Side-chain swaps in a minibinder for glutathione S-transferase

The target is glutathione S-transferase from Sphingomonadales.

Target sequence: MLEAGLPFTSVDEGPSLVGSDRLEPFHPLKKVPAAEIDGQPLFESAAICTAFADLVPDQNLVGPSGSRERALHDQWVSFTLSEMECWIWNTDMNTRVLPQEKRISAHLKQNAALFRRGARVMDQVLGESDYLVGNRFSVTDIIASFTVQWGQSQGLIDRFENLQAYLERLSQREFSTLQSVGNL

Starting binder sequence: EKTMNIVILLLVIILQSRVSRYLSAKKENDDDDDDDSFDKAQIILEELKEQGLFPPVIKVKRPN

The predicted pose of the binder on its target:
């Protein structure tokens, strides 16, 4: 059952919270998301998601510590962020985020090639399983699918039919926030 | 105190990360550039805030 609720509170939101000194106790670069679990701060969205999944073990969103499923979750999170996402973020930096004079357009072709190299690996796995870990929906898919959709927005997954089917499968779940990400 | 479905909360956390990158990169460069991707990130942020789906620092206590 994926209907469990998690009670939480949040820091008061001032007009320009991101980048402000009010975030410094929670995030060393003054970014969001940030979290506290029993008063202990934690940053990095993937780490926060994994830690929160551990708070509701009955939901089976991540395997227990020491299990093969947990090791595979860690494998795919690391792979997704280091072999795929960093390249498409760099492309966004150099096409739309940085001021024109700081953009390095020479990175774009290399970024696409490196993202596609990682995407090919993930595409092959998803030809044999509907989900990345345990043949069931888990926090691994929540983290990875945002990166896959980001690559799709840059036109980088057209040749990867299993990744496209993966995103379609996940879209059948009732998640309005996945639709919002597509507008970036 | 609020309560949110766990899967929705995790999706919100990941979405915040992406939005935060665009907003943070602008502040680091001290630039008021009228970039399309920055404007879209700001619109998504405001929409999430209006729906109560943008808790920037999420404080939880371990369930018993």
């Amino acid at each position: 059952m994926l209907e469990a609720g998690l009670p939480f509170t949040s820091v008061d939101e001032g007009p320009s919270l991101v980048g402000s000194d009010r975030l410094e106790p929670f995030h060393p670069l003054k970014k969001v998301p940030a979290a506290e679990i029993d008063g202990q701060p934690l940053f990095e969205s993937a780490a926060i998601c994994t830690a929160f999944a551990d708070l509701v073990p009955d939901q089976n969103l991540v395997g227990p510590s020491g299990s093969r499923e947990r090791a595979l979750h860690d494998q795919w999170v690391s792979f997704t962020l280091s072999e795929m996402e960093c390249w498409i973020w760099n492309t966004d930096m150099n096409t739309r985020v940085l001021p024109q004079e700081k953009r390095i357009s020479a990175h774009l072709k290399q970024n696409a090639a490196l993202f596609r190299r990682g995407a090919r690996v993930m595409d092959q796995v998803l030809g044999e399983s509907d989900y990345l870990v345990g043949n069931r929906f888990s926090v691994t898919d929540i983290i990875a699918s945002f990166t896959v959709q980001w690559g799709q927005s840059q036109g980088l997954i057209d040749r990867f039919e299993n990744l496209q089917a993966y995103l379609e499968r996940l879209s059948q779940r009732e998640f309005s926030t996945l639709q919002s990400v597509g507008n970036l | 105190e609020k309560t949110m479905n766990i899967v929705i909360l995790l999706l919100v956390i990941i979405l915040q990360s992406r939005v935060s990158r665009y907003l943070s990169a602008k502040k680091e460069n001290d630039d008021d550039d009228d970039d399309d991707s920055f404007d879209k990130a700001q619109i998504i942020l405001e929409e999430l805030k209006e729906q109560g789906l943008f808790p920037p620092v999420i404080k939880v206590k371990r369930p018993n």

All structures here are models, and every effect on binding is a computed estimate that no experiment has tested.

Q: What happens when the first helix of the binder takes the swap I14M?

A: Predicted affinity is higher, and this candidate becomes the parent sequence, the best design so far and the base for further swaps. The binder's Ile14 rests against target Ser45, Cys49 and Phe146. Methionine keeps these neighbors and also reaches Ile143, as a longer, flexible, nonpolar side chain can. Binder Ser17 and Arg18 also gain hydrogen bonds to target Ser45 and Gln149, while some contacts elsewhere disappear, so the extra reach need not be the cause of the gain.

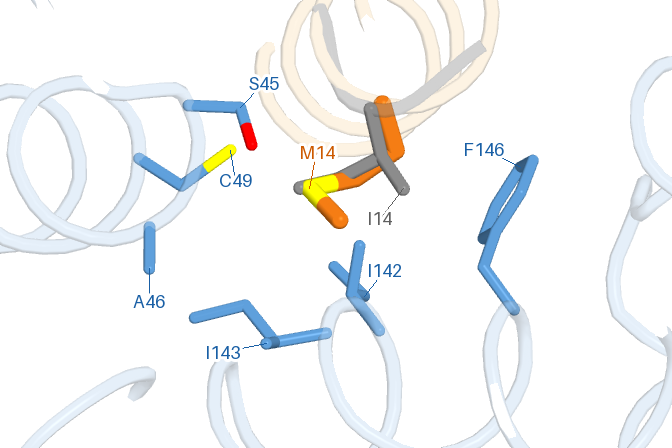
I14M near target Ser45, Cys49, Ile143 and Phe146, with the old side chain gray, the new one orange and target residues blue. In every panel, a dashed line is a polar contact in that particular model; the description keeps to bonds found in a majority of the models.

Q: How does the binder fare with D35K in a loop and V57S in its second strand?

A: Predicted affinity is far lower, and neither swap is kept. Binder Asp35 forms a salt bridge with target Arg96, whereas lysine, which shares arginine's positive charge, finds no stable partner. Binder Val57 lies against target Val11, Phe26 and Ala34 and hydrogen-bonds through its backbone to Ser10 and Val11. The small, polar serine holds on only to Val11. Either the lost charge pair or the lost nonpolar contact could be responsible, and this candidate cannot separate them.

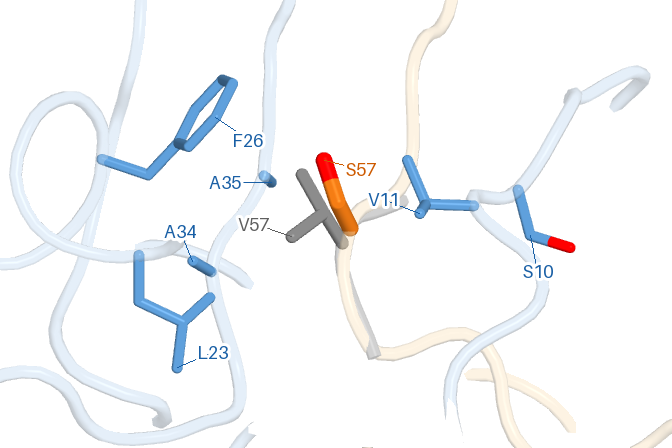
V57S beside target Ser10, Val11, Phe26 and Ala34.

Q: What does R62K do in the loop at the binder's C-terminal end?

A: Predicted affinity is about the same, so the parent sequence stands. Lysine preserves arginine's contacts with target Ile37, Asp38 and Leu55, including a backbone hydrogen bond to Asp38. The salt bridge to Asp38 disappears, which suggests that this charge pair contributes little.

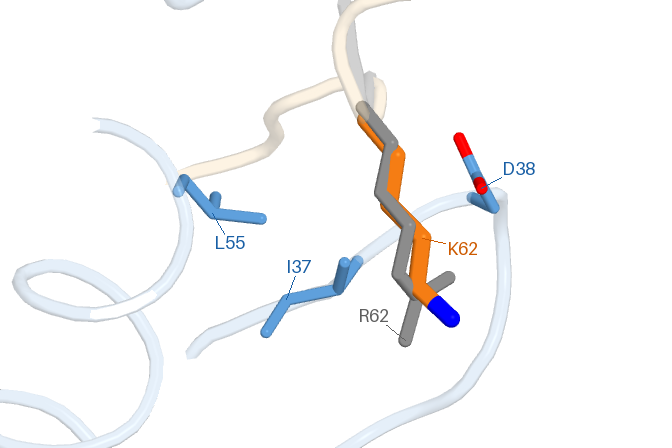
R62K with target Ile37, Asp38 and Leu55.

Q: And K49R, in the binder's second helix?

A: There is no clear change in predicted affinity, and the swap is dropped. Binder Lys49 leans on target Glu13, while arginine instead forms a salt bridge with neighboring Asp12. This acidic target loop appears to accept either basic side chain.

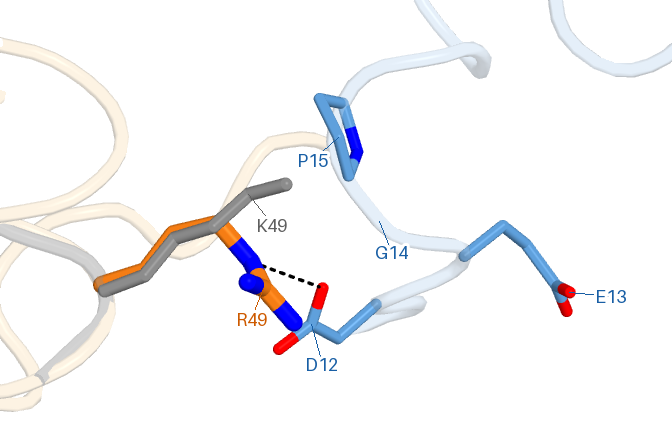
K49R by the target stretch from Asp12 to Pro15.

Q: What comes of pairing L11Q in the binder's first helix with P56I just before its second strand?

A: The candidate is level with the parent sequence in predicted affinity and is set aside. Binder Leu11 touches target Phe146, Phe175 and Thr177. Glutamine stays against Phe146 and uses its amide to hydrogen-bond to the backbone of the other two.

Binder Pro56 touches target Leu17 and makes a backbone hydrogen bond with Ala34. Isoleucine, which has the backbone NH that proline lacks, bonds to Val11 and Asp12 instead and spreads over Asp12, Glu13, Gly14, Leu17 and Val32. The two swaps may each be neutral, or their effects may cancel.

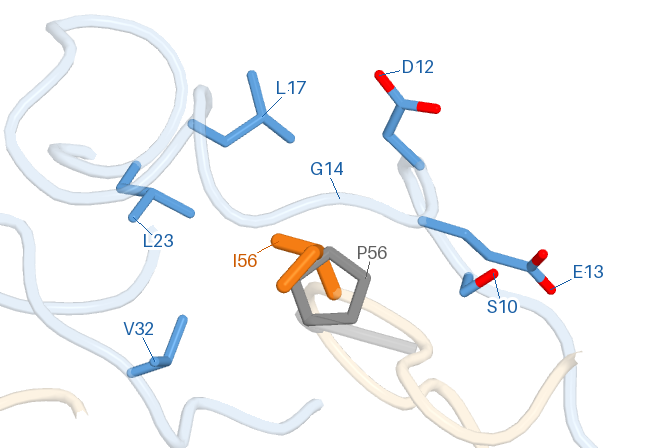
P56I among target Asp12, Glu13, Gly14, Leu17 and Val32.

Q: What is the effect of F38L in the binder's second helix?

A: Predicted affinity hardly moves, and Phe38 stays. Neither the aromatic ring nor the smaller leucine makes a lasting contact with the target, so there is probably little here to gain or lose.

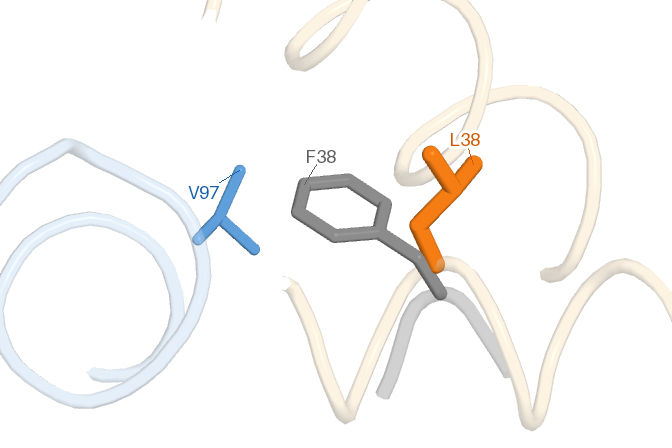
F38L shown with target Val97.

Q: How does L9F, in the binder's first helix, turn out?

A: This time predicted affinity is lower, and the swap is rejected. Binder Leu9 sits against Leu6 in a target strand and Phe52 in a target helix. Phenylalanine keeps both and adds target Phe8, but binder Ile6 loses touch with Phe52, and binder Glu1 with target Thr9. The rigid ring may crowd a space that leucine already fills, displacing its neighbors.

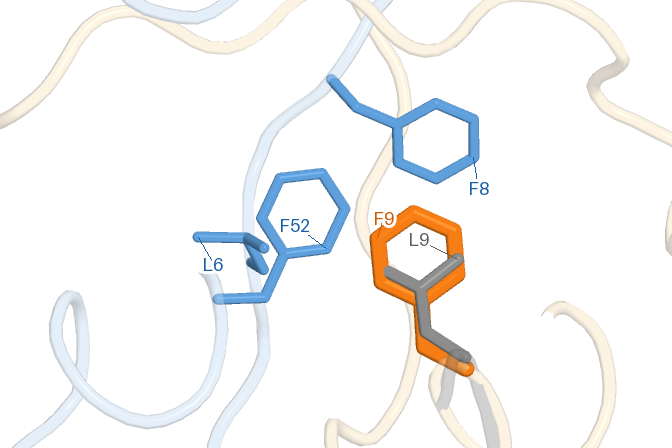
L9F against target Leu6, Phe8 and Phe52.

Q: What about S24V, farther along the same binder helix?

A: The models give it higher predicted affinity, so Val24 joins Met14 in the parent sequence. Serine and valine both touch Lys31, in a target loop. Valine may cover the nonpolar stem of that lysine better than a hydroxyl-bearing side chain does. Elsewhere, binder Lys40 is no longer close to the like-charged target Arg96, though it also loses contact with Leu184. The contacts alone do not settle the cause.

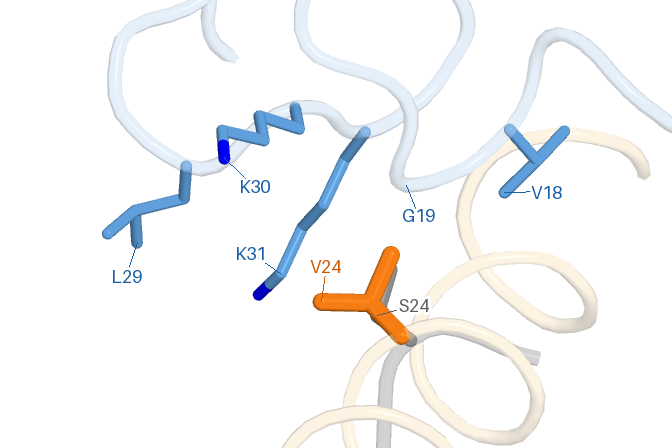
S24V near target Val18, Gly19 and Lys31.

Q: What follows from R21M, also in the binder's first helix?

A: Predicted affinity holds steady, and the parent sequence keeps its arginine. Binder Arg21 forms a salt bridge with target Glu85 and lies along Trp89 and Trp150. Uncharged methionine gives up the bridge but still meets both tryptophans. A long side chain against these rings may matter more than the charge.

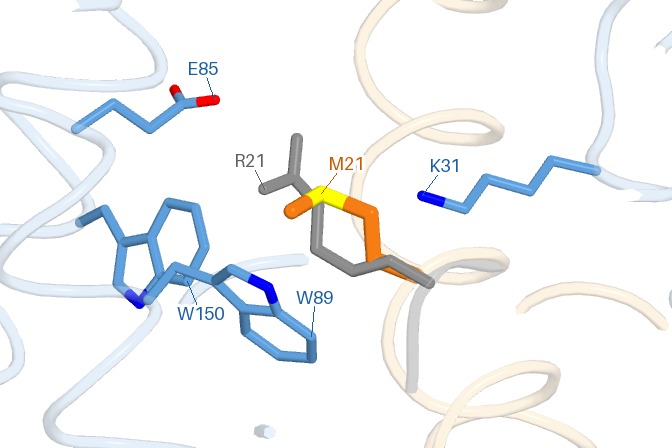
R21M with target Glu85, Trp89 and Trp150.

Q: What if M14I restores the binder's original isoleucine, now with Val24 present?

A: The result is about the same predicted affinity, and Met14 is retained. Isoleucine loses target Ile143 but keeps Ser45, Cys49 and Phe146. Meanwhile, binder Leu10 trades target Phe52 for Val139, and binder Ile13 picks up target Ile48. Such adjustments may compensate. Methionine's earlier advantage does not reappear in this background, so reaching Ile143 does not look essential.

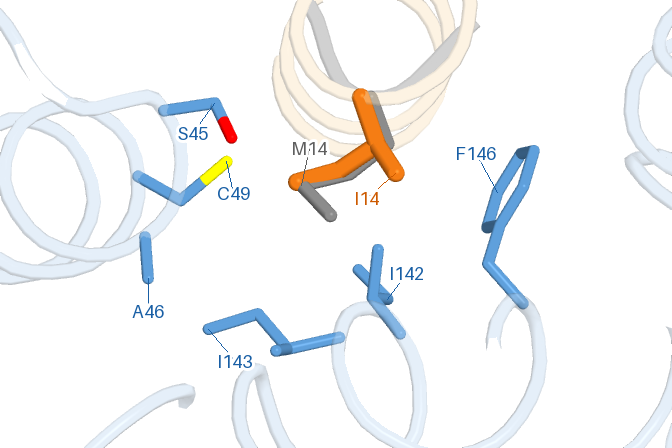
M14I beside target Ser45, Cys49, Ile143 and Phe146.

Q: How does the binder respond to N5D, where its first strand ends?

A: Predicted affinity is essentially unchanged, and the swap is not adopted. Binder Asn5 hydrogen-bonds to the backbone of target Ala4. Aspartate, which lacks the amide hydrogen donor, only grazes Ala4 and Gly5. That hydrogen bond seems dispensable.

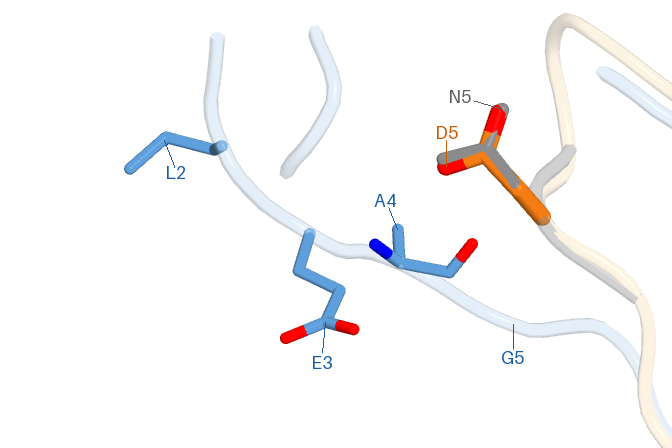
N5D next to target Leu2, Glu3, Ala4 and Gly5.

Q: What do Q16I in the binder's first helix and D31Y in the following loop do together?

A: Together they give higher predicted affinity, and both enter the parent sequence. Binder Gln16 lies against Val32 and Pro33 in a target loop, and isoleucine meets the same residues with a wholly nonpolar side chain that plausibly suits them better. Binder Asp31 has no persistent target contact, and tyrosine only brushes Val97 and Pro99. Elsewhere, binder Leu10, Leu15 and Arg18 gain contact with target Val139, Ser180 and Phe146, respectively. Neither swap is tested alone, so the credit belongs to the pair.

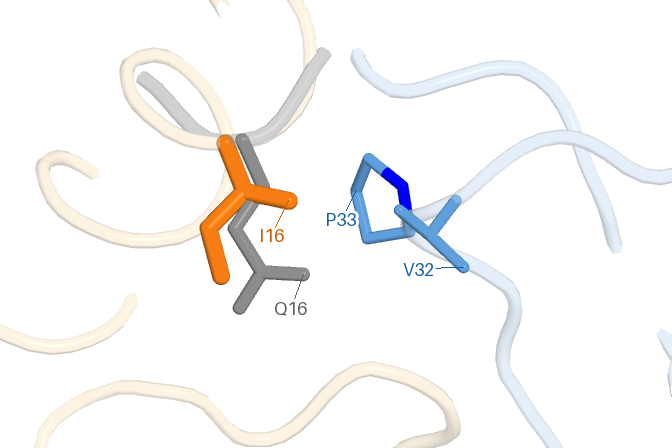
Q16I against target Val32 and Pro33.

Q: What happens with I8K and L11F, both in the binder's first helix?

A: Predicted affinity stays near that of the parent sequence, and both are left out. Binder Ile8 only skims target Glu174, while lysine settles against Phe175. Binder Leu11 touches target Ile142, Phe146, Glu174 and Thr177. The larger phenylalanine leaves Glu174, extends to Phe137, Phe175 and Ser176, and makes a backbone hydrogen bond to Thr177. The broader footprint brings no net benefit, perhaps because binder Leu10 and Arg18 lose contact with target Phe52 and Val181.

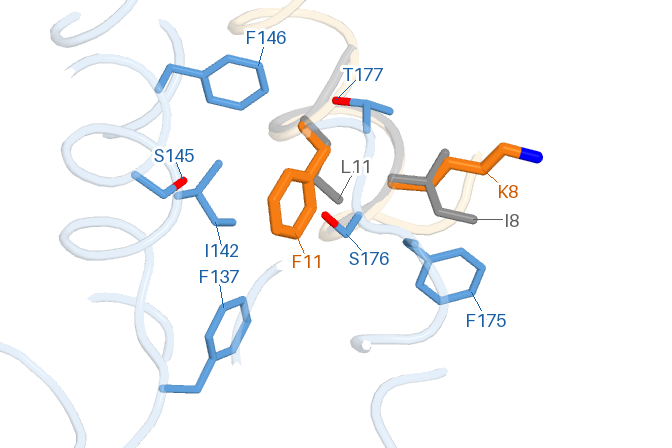
L11F, from the candidate with I8K, among target Phe137, Ile142, Phe146, Phe175 and Thr177.

Q: How does R62K fare in the binder's current background?

A: Once again predicted affinity is similar, and Arg62 remains. Lysine still meets target Ile37, Asp38 and Leu55 and keeps the backbone hydrogen bond, but not the salt bridge to Asp38. Binder Val60 also slips away from target Leu55, at no evident cost.

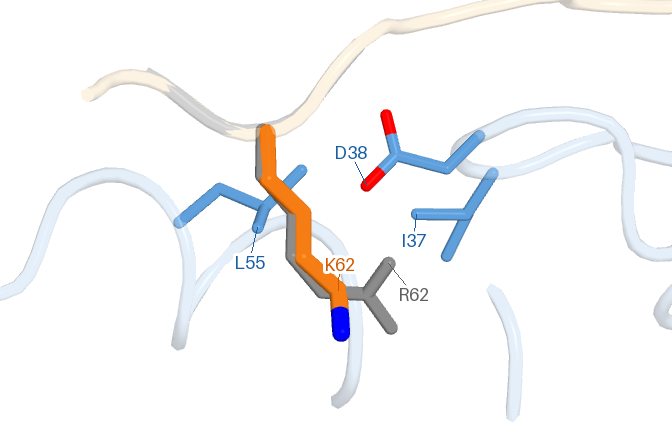
R62K alongside target Ile37, Asp38 and Leu55.

Q: What does K2R do in the binder's first strand?

A: It makes no real difference to predicted affinity and is not carried forward. Both lysine and arginine rest against target Phe8 and form a backbone-to-backbone hydrogen bond with it. Strand pairing uses main-chain atoms, which probably explains why two long, basic side chains serve equally well.

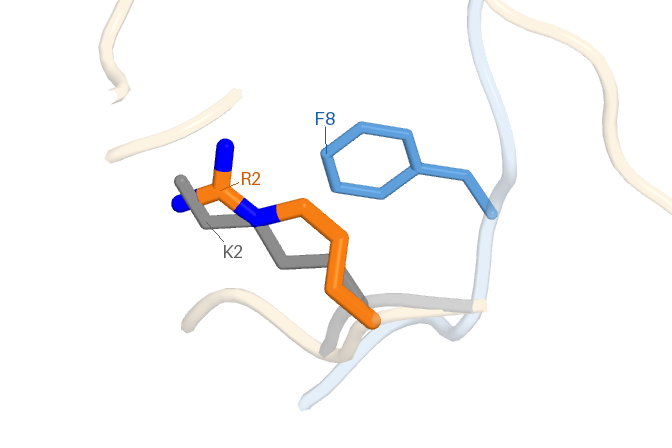
K2R next to target Phe8.

Q: And if V12L in the binder's first helix accompanies R62K?

A: Predicted affinity is comparable, and the parent sequence is unaltered. Binder position 12 has no consistent target contact as either valine or leucine. Lys62 behaves as before, keeping target Ile37, Asp38 and Leu55 as neighbors without the salt bridge. Binder Leu11 and Leu15 lose contact with target Phe146 and Ser180, with no apparent penalty.

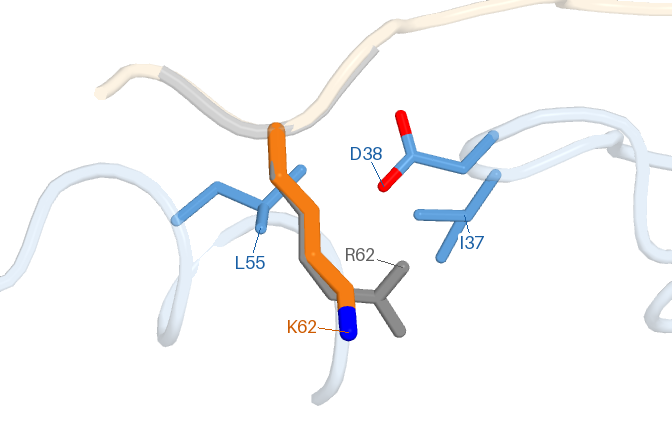
R62K, from the candidate with V12L, near target Ile37, Asp38 and Leu55.

Q: What results when the binder combines K2R with L11F?

A: Predicted affinity neither rises nor falls appreciably, so neither swap is taken up. Binder Arg2 preserves lysine's pairing with target Phe8. Binder Phe11 keeps leucine's contacts with target Ile142, Phe146, Glu174 and Thr177 and adds Phe137. Position 11 appears tolerant, since no candidate with glutamine or phenylalanine there stands out from its parent sequence, although each carries another swap too.

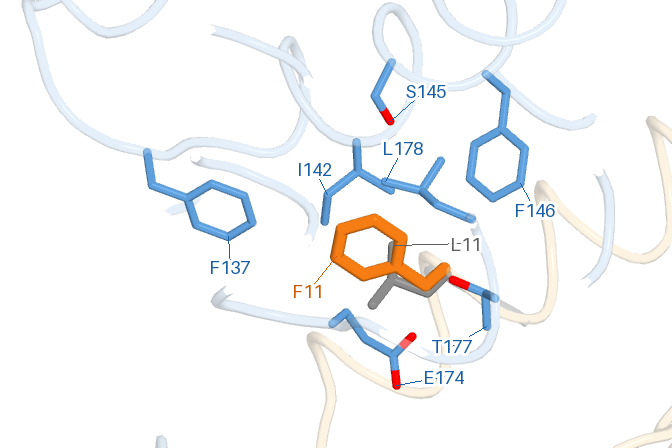
L11F, from the candidate with K2R, beside target Phe137, Ile142, Phe146, Glu174 and Thr177.

The best design overall carries I14M, Q16I, S24V and D31Y. Its predicted affinity is far higher than that of the starting binder, and its interface is modeled with confidence.

Final binder sequence: EKTMNIVILLLVIMLISRVSRYLVAKKENDYDDDDDSFDKAQIILEELKEQGLFPPVIKVKRPN

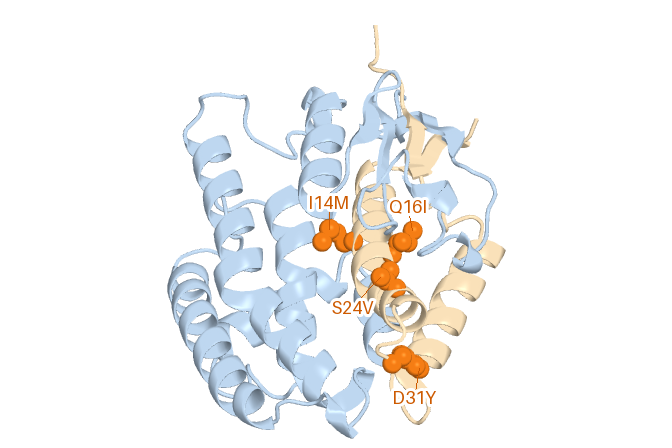
The final complex, with the target pale blue, the binder pale orange and the side chains that differ from the start as orange spheres.

For this target, the predictions favor a largely nonpolar helix flanked by strands. Binder Ile6, Leu9, Leu10, Ile13 and Met14 cover a target surface that includes Leu6, Cys49, Phe52, Ile142 and Phe146. Leucine is favored at binder position 9, while position 14 takes methionine or, with Val24 present, isoleucine. Farther along, the models prefer valine at 24 against target Lys31, and isoleucine at 16 against target Val32 and Pro33, judged together with Tyr31. Arginine or methionine at binder position 21 can line target Trp89 and Trp150.

The binder's strands pair through their backbones with target Leu6, Phe8, Thr9, Ala34 and Glu36, and binder Val57, Ile58 and Val60 add nonpolar contact. The predictions favor keeping that valine at 57 along with acidic Asp35 opposite target Arg96. They argue against changing those two to serine and lysine together, and against phenylalanine at binder position 9. Lysine and arginine appear interchangeable at binder positions 2, 49 and 62, and extra bulk at 11 brings no predicted gain in the pairings tried.